# Side-chain swaps in a minibinder against an Alicyclobacillus phosphoesterase

The target was a phosphoesterase from Alicyclobacillus.

Target sequence: MKLCIVSDTHLRTEELHAAALVAADADLILHAGDEAADAKWLTAYVNVPVIGVAGNWDTPTREYPLERVVAADEPVLLVHGHRLGVKASLRPLVERAKAVGARVAVYGHTHIRYVGVEDGVLVVNPGSLAQPRGGNPATFARVDSTKTSSGIHYRVGHWTTAGAVVSEFEWFV

Starting binder sequence: QKEEAEREYLEHYIRKAAEYERRFAEYLEEFPEIDPEEAEEMAGAIAKFAEAPEQGQDPLSDALFELQEVLDEAEDALEAR

Structure prediction before any mutation:
Amino acid sequence: MKLCIVSDTHLRTEELHAAALVAADADLILHAGDEAADAKWLTAYVNVPVIGVAGNWDTPTREYPLERVVAADEPVLLVHGHRLGVKASLRPLVERAKAVGARVAVYGHTHIRYVGVEDGVLVVNPGSLAQPRGGNPATFARVDSTKTSSGIHYRVGHWTTAGAVVSEFEWFV
Amino acid sequence: QKEEAEREYLEHYIRKAAEYERRFAEYLEEFPEIDPEEAEEMAGAIAKFAEAPEQGQDPLSDALFELQEVLDEAEDALEAR
């Protein structure tokens, strides 16, 4: 299953659409908030489902709640992260993912790309397409899962809208 | 579908600007001890955001980010009470 993951797009709809074009083979697009209106806008420009959550600058709605558990090859926790203290620690995020049975946790809020395995949870921040921090380029993420006879193989990449790969990560679980 | 999406998107941010102007006025009434320079910075950021839809997407994005930084600082001050 192929996921395109974006976050903190902050009205940069040209960059958001460009990311979706680079990841045109994605089965699903996840938007980790800030702003949910960007995720709604994107639905008119793509042919795959766009699933979003409310960020710290959004008012949560039924369509864009604070948290979603997304059905993929394994469950994905989708949050913005502002309510889980992700600027200080990923521990509350990982604990929430474990509590809801998610293999993958996707967050935003920091504008800093990240990928790692924390307590058996694959944790991904796509970075910001609008205003990346920490000296990073503007990025989004791709998460590809392949079911095997013994488990799941994850490939994670951070990409620019020009189609350049900034980082890669693999996890066999 | 695309034209409707663009119209709804713009209308969303026009309403959001009006909401921030209202919340700021309520904020000043609730917390009169706010540093006058901070209050002026907040008012300037909100006014810039309210005018930005007429200036295009990039100016709107920059204005929104500036406003969000200013409001984050104010929210931190409130939590310290």

All structures and binding effects described here were predicted by computation, and none was measured.

## K16D/Q68R

Binder K16 formed a salt bridge with target E35 and a hydrogen bond to the W57 backbone, while binder Q68 hydrogen-bonded to target H10 and E35 and lay against W57. Replacing both was predicted to be damaging, so the starting design remained the template. The mutant could not be placed reliably. Aspartate may have been repelled by E35, but the swaps were not separated.

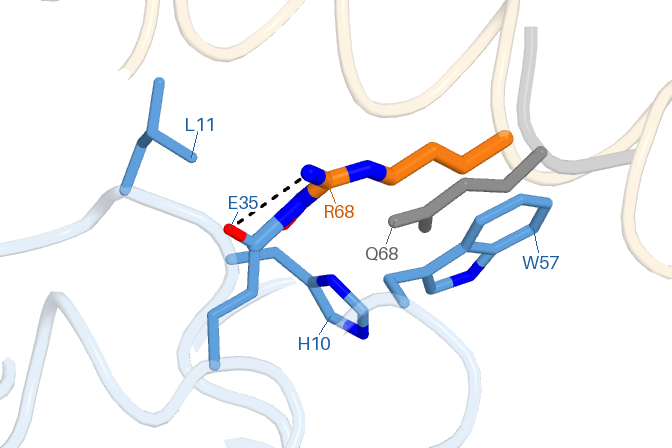
Q68R near target H10, L11, E35 and W57, with the old side chain gray, the new one orange and target residues blue. In every panel, a dashed line is a polar contact in that particular model; the text goes by what most predictions agree on, which may be fewer bonds.

## D58E/F65Q

In helix 3, binder D58 paired with target R12, and binder F65 rested on target Q131. This mutant was predicted to be tolerated but was not adopted. Q65 still met Q131, while E58 had no lasting contact. The binder shifted, its H12 replacing its Y13 as a hydrogen-bond partner of target E35, and gains may have offset losses.

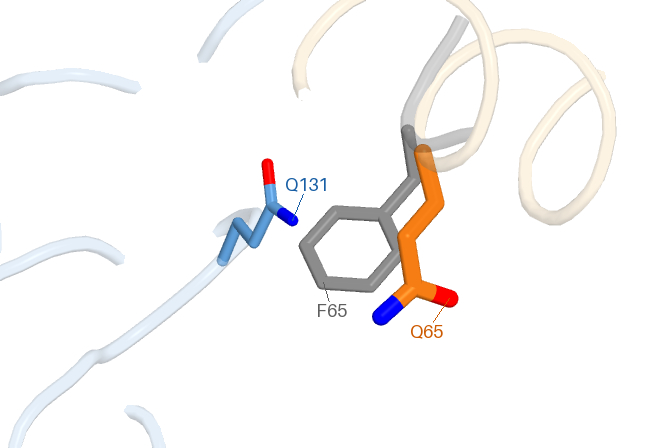
F65Q beside target Q131, with the old binder superimposed on the new pose.

## E19H

Binder E19, in helix 1, had no persistent contact with the target. Histidine was computed to be neutral, and the template stood. It made no lasting contact either, which probably explained the indifference.

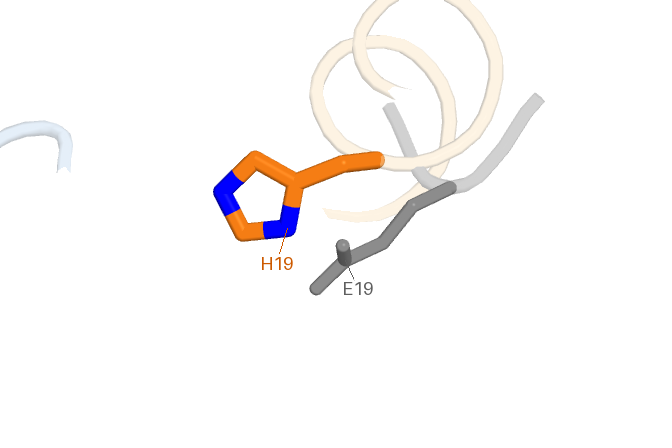
E19H, with no target residue close enough to draw.

## E6H/S61N

Binder E6 hydrogen-bonded to target W41 and Y45, and binder S61 to target R12 and the H10 backbone. The pair of swaps was computed to be unfavorable and was dropped. No reliable binding geometry emerged. Histidine may have replaced the carboxylate poorly, or asparagine may have crowded the space that serine occupied.

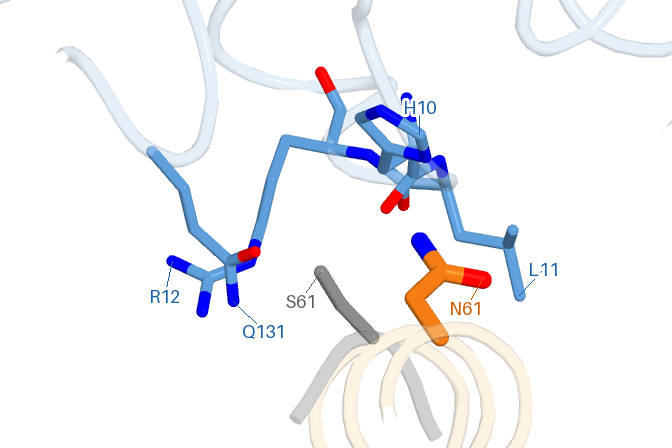
S61N near target H10, L11, R12 and Q131, with the mutant superimposed on the earlier pose.

## K2R/Y13F

Binder K2 leaned on target Y45. Binder Y13 lay against target L11, E35 and A37 and hydrogen-bonded to E35. Predicted to be tolerated, the mutant left the template unchanged. F13 kept the packing without the hydrogen bond, while R2 gained one to the target A44 backbone. Either the tyrosine hydroxyl mattered little or arginine compensated for its loss.

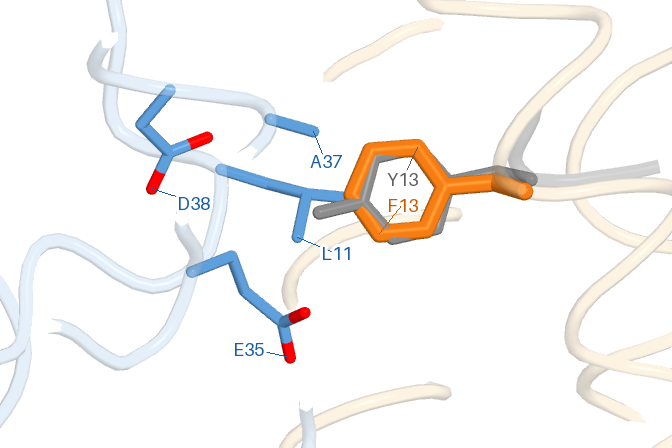
Y13F among target L11, E35, A37 and D38.

## S61A/L71P

These swaps replaced binder S61, with its bonds to target H10 and R12, and binder L71, which contacted target W57. Together they were predicted to be damaging and were discarded. The mutant's position on the target was uncertain. Alanine lacks a hydroxyl and proline tends to break helices, so either could have been responsible.

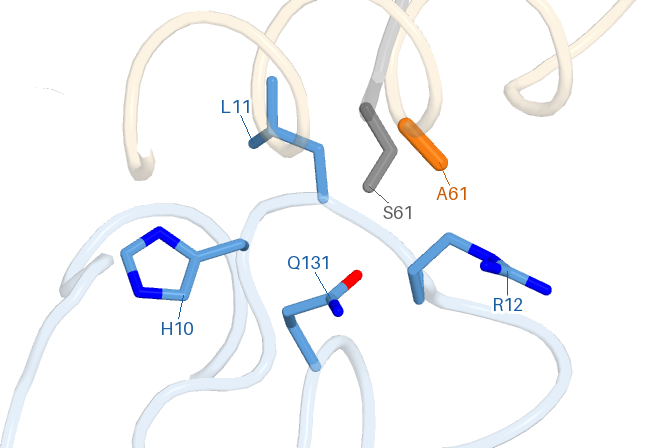
S61A near target H10, L11, R12 and Q131.

## E8P/Q68H

Binder E8 only grazed target K40, whereas binder Q68 engaged target H10, E35 and W57. The result was computed to be unfavorable, and the template was retained. No dependable complex was obtained. Proline may have distorted helix 1, or histidine may have failed to reproduce the glutamine's hydrogen bonds.

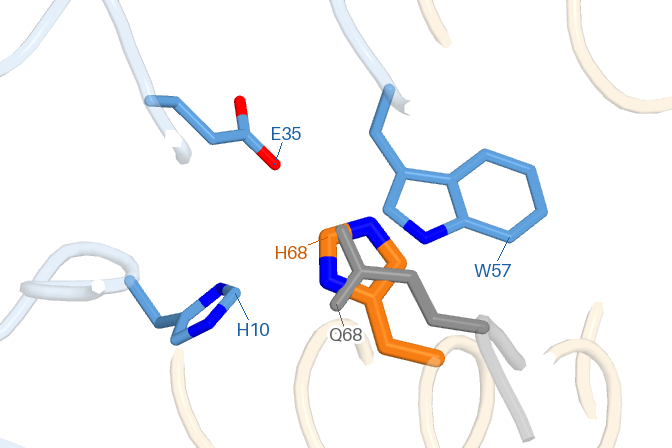
Q68H near target H10, E35 and W57.

## F65I

Binder F65 set its ring against target Q131. Isoleucine was predicted to be advantageous, and this mutant became the template. I65 kept the contact, binder D72 gained a hydrogen bond to target N56, and binder H12 took over the bond to target E35 from binder Y13. That handover had also occurred in D58E/F65Q without benefit, so it seemed an insufficient explanation. A compact hydrophobic side chain may simply have fitted better.

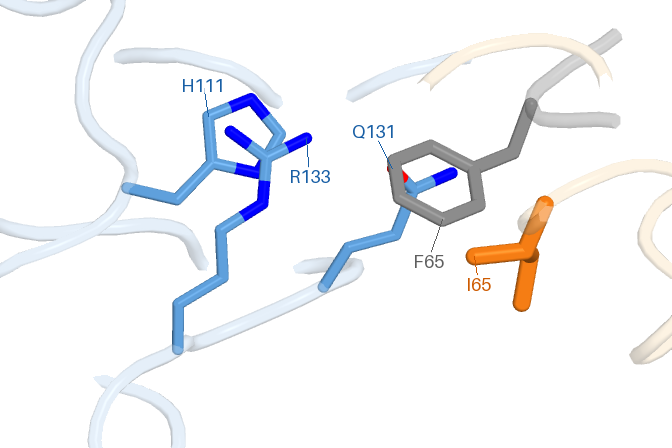
F65I near target H111, Q131 and R133.

## E19H/D58R

Binder E19 now brushed target W57, and binder D58 held its salt bridge to target R12. The combination was computed to be favorable, and both swaps entered the template. R58 hydrogen-bonded to target T13, while H19 stayed peripheral. Binder Y13 regained its bond to target E35, and binder S61 and I65 engaged target H10. The earlier neutrality of E19H pointed toward arginine as the cause, although that test had used a different template.

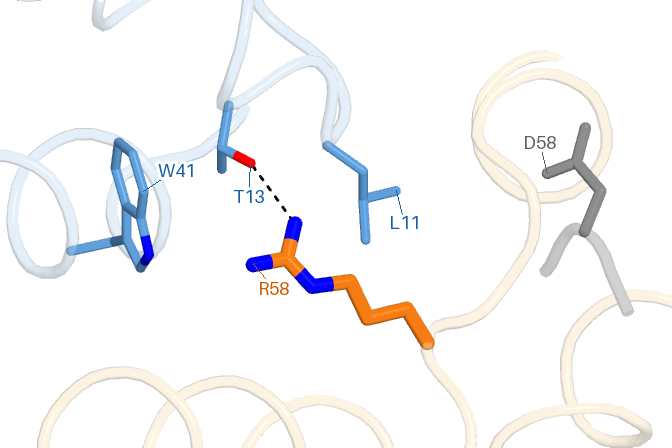
D58R near target L11, T13 and W41, with the old binder superimposed on the new pose.

## H12F

In helix 1, binder H12 rested against target A37. Phenylalanine was predicted to be severely damaging and was not kept. F12 still touched A37, but neighboring binder Y13 lost its hydrogen bond to target E35. That loss hardly explained so large an effect, since F65I had improved the prediction while losing the same bond.

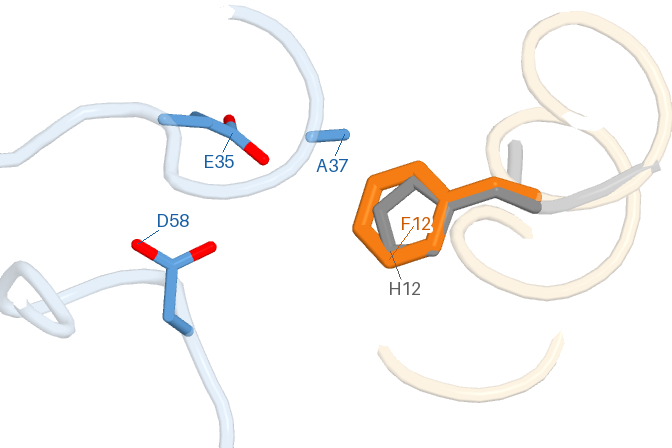
H12F near target E35, A37 and D58.

## R23K/R58H

Binder R23 lay against target W57, and binder R58 hydrogen-bonded to target T13. Changing both was computed to be unfavorable, so the arginines stayed. K23 made no lasting contact, and H58 only skimmed target R12 and E15. The shorter side chains may have lacked the necessary reach.

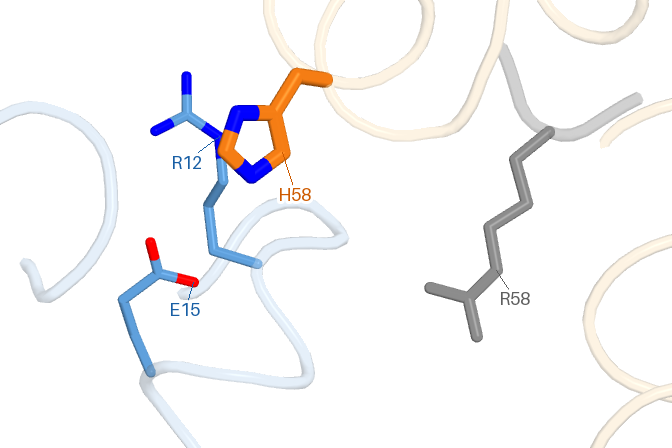
R58H near target R12 and E15, with the old binder superimposed on the new pose.

## Q57V

Binder Q57 had hydrogen-bonded to target L11 and T13 in the starting design but had no stable partner in this template. Valine was predicted to be advantageous and was carried forward. It touched L11 and T13 only lightly. A small nonpolar group may have suited that surface better than an unpaired amide, though such faint contacts explained little.

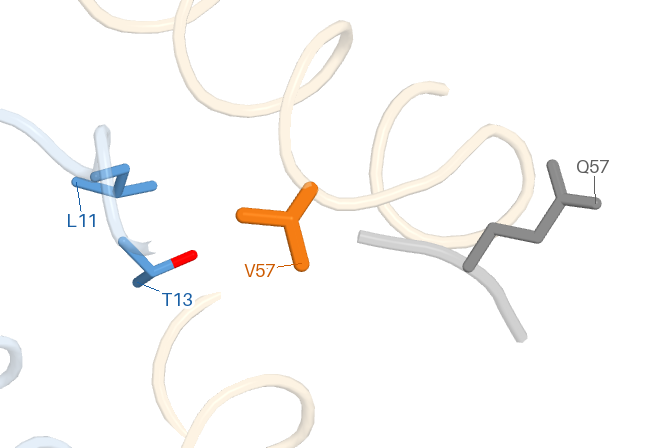
Q57V beside target L11 and T13, with the old binder superimposed on the new pose.

## R58K/D72G

Binder R58 now formed a salt bridge with target E15 and lay against target R12 despite their like charges. Binder D72 contacted target W57. This mutant was computed to be highly unfavorable and was set aside. K58 remained near the positive R12 without the compensating salt bridge, and G72 scarcely reached W57. Glycine may also have loosened helix 3.

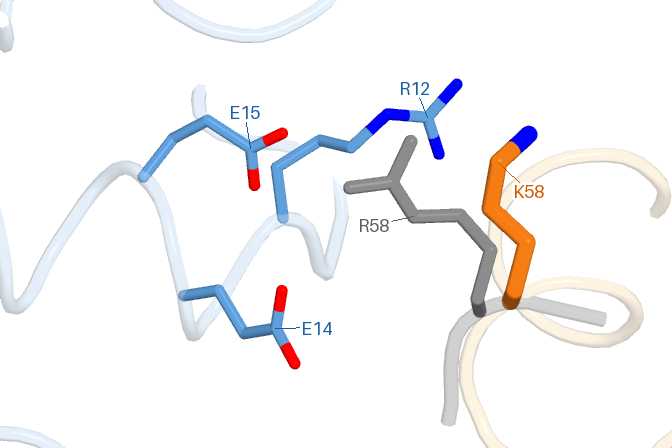
R58K near target R12, E14 and E15.

## A5G/Q68R

Binder A5 sat at the fringe of target W41 and A44, while binder Q68 bonded to target H10 and E35. The predictions showed the pair to be strongly damaging, and the template held. G5 had no persistent contact. R68 stayed against target W57 but exchanged both hydrogen bonds for a salt bridge to target D34, and binder I65 and D72 lost their packing. Arginine may have been too long for the site, although glycine could also have weakened helix 1.

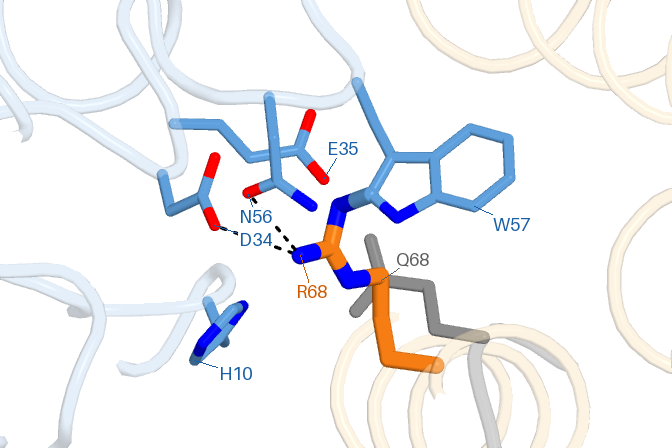
Q68R among target H10, D34, E35, N56 and W57.

## K16F/D72Y

Binder K16 bonded to target E35 and the W57 backbone, and binder D72 lay against W57. Two aromatic replacements were computed to be very unfavorable and were rejected. F16 packed against W57 but could make neither of the lysine's bonds, while Y72 left W57 and hydrogen-bonded to target K87. The new contacts apparently did not repay those lost.

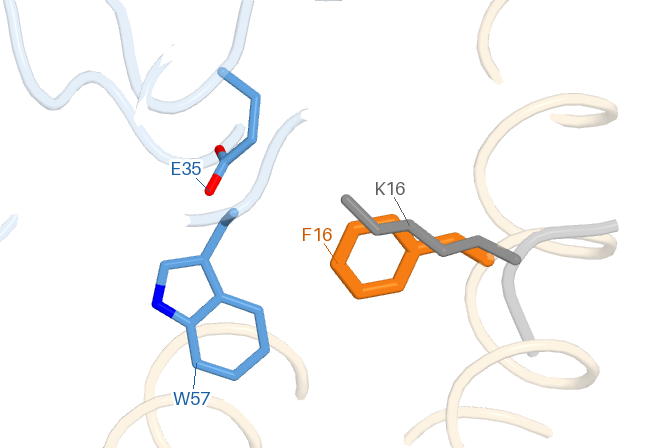
K16F near target E35 and W57.

## E8R/R58E

Binder E8 lay at the edge of target K40, and binder R58 spanned target R12 and E15. Reversing both charges was predicted to be severely damaging, leaving the template as it was. Neither new residue held a contact. Glutamate at 58, tolerated earlier in place of aspartate, here removed the salt bridge to E15, a plausible cause. R8 may also have been repelled by K40.

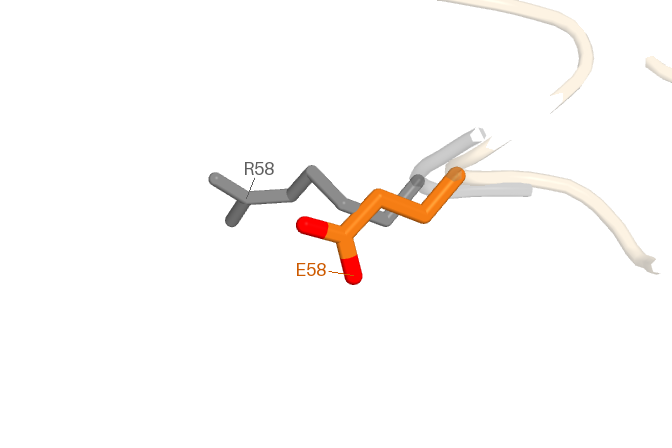
R58E, with the old binder superimposed on the new pose and no target residue close enough to draw.

## H12F/R23N

Binder H12 contacted target A37, and binder R23 no longer had a consistent partner. This mutant was computed to be favorable and became the template. F12 rested on A37, N23 made no lasting contact, and binder Y13 kept its bond to target E35. H12F alone had fared far worse before Q57V was present, so its effect may have depended on V57 or N23. The contacts did not explain the reversal.

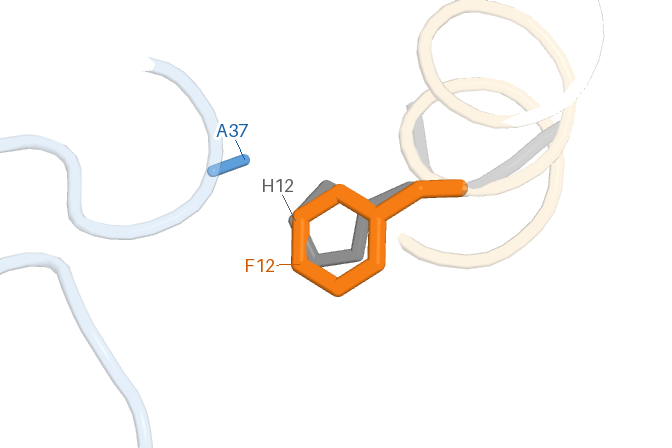
H12F beside target A37.

## The resulting design

The best design carried H12F/E19H/R23N/Q57V/D58R/F65I. It had a confidently modelled interface and was predicted to be far more favorable than the start.

Final binder sequence: QKEEAEREYLEFYIRKAAHYERNFAEYLEEFPEIDPEEAEEMAGAIAKFAEAPEQGVRPLSDALIELQEVLDEAEDALEAR

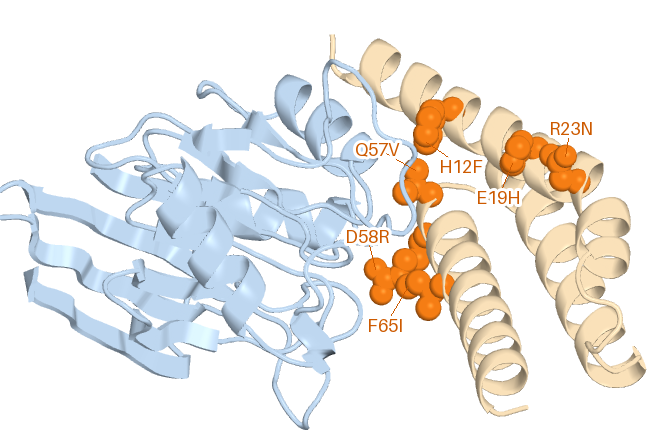
The final complex, with the target pale blue, the binder pale orange and side chains that differ from the start as orange spheres.

## What the predictions favored

Two helices carried the interface. In helix 1, the favored design kept binder E6 bonded to target W41 and Y45, aromatic binder residues at 9 and 13 over target L11 and A37, and binder K16 paired with target E35. Binder Y9, never swapped, also bonded to target D38. Phenylalanine at binder position 12 was favored only in the company of V57 and N23.

In helix 3, the predictions favored valine at 57 beside target T13, arginine at 58 reaching target E15, and isoleucine at 65 against target H10 and Q131. Small, polar binder S61 and acidic D62 engaged target R12, while binder L60 and L64 covered target L11. Binder Q68 bridged target H10 and E35, with binder L71 and D72 against target W57.

The predictions argued against introducing proline or glycine into these helices, replacing binder E6, K16, S61 or Q68, and exchanging binder R58 for lysine, histidine or glutamate. Those warnings all came from double mutants, so the share of each individual swap remained uncertain.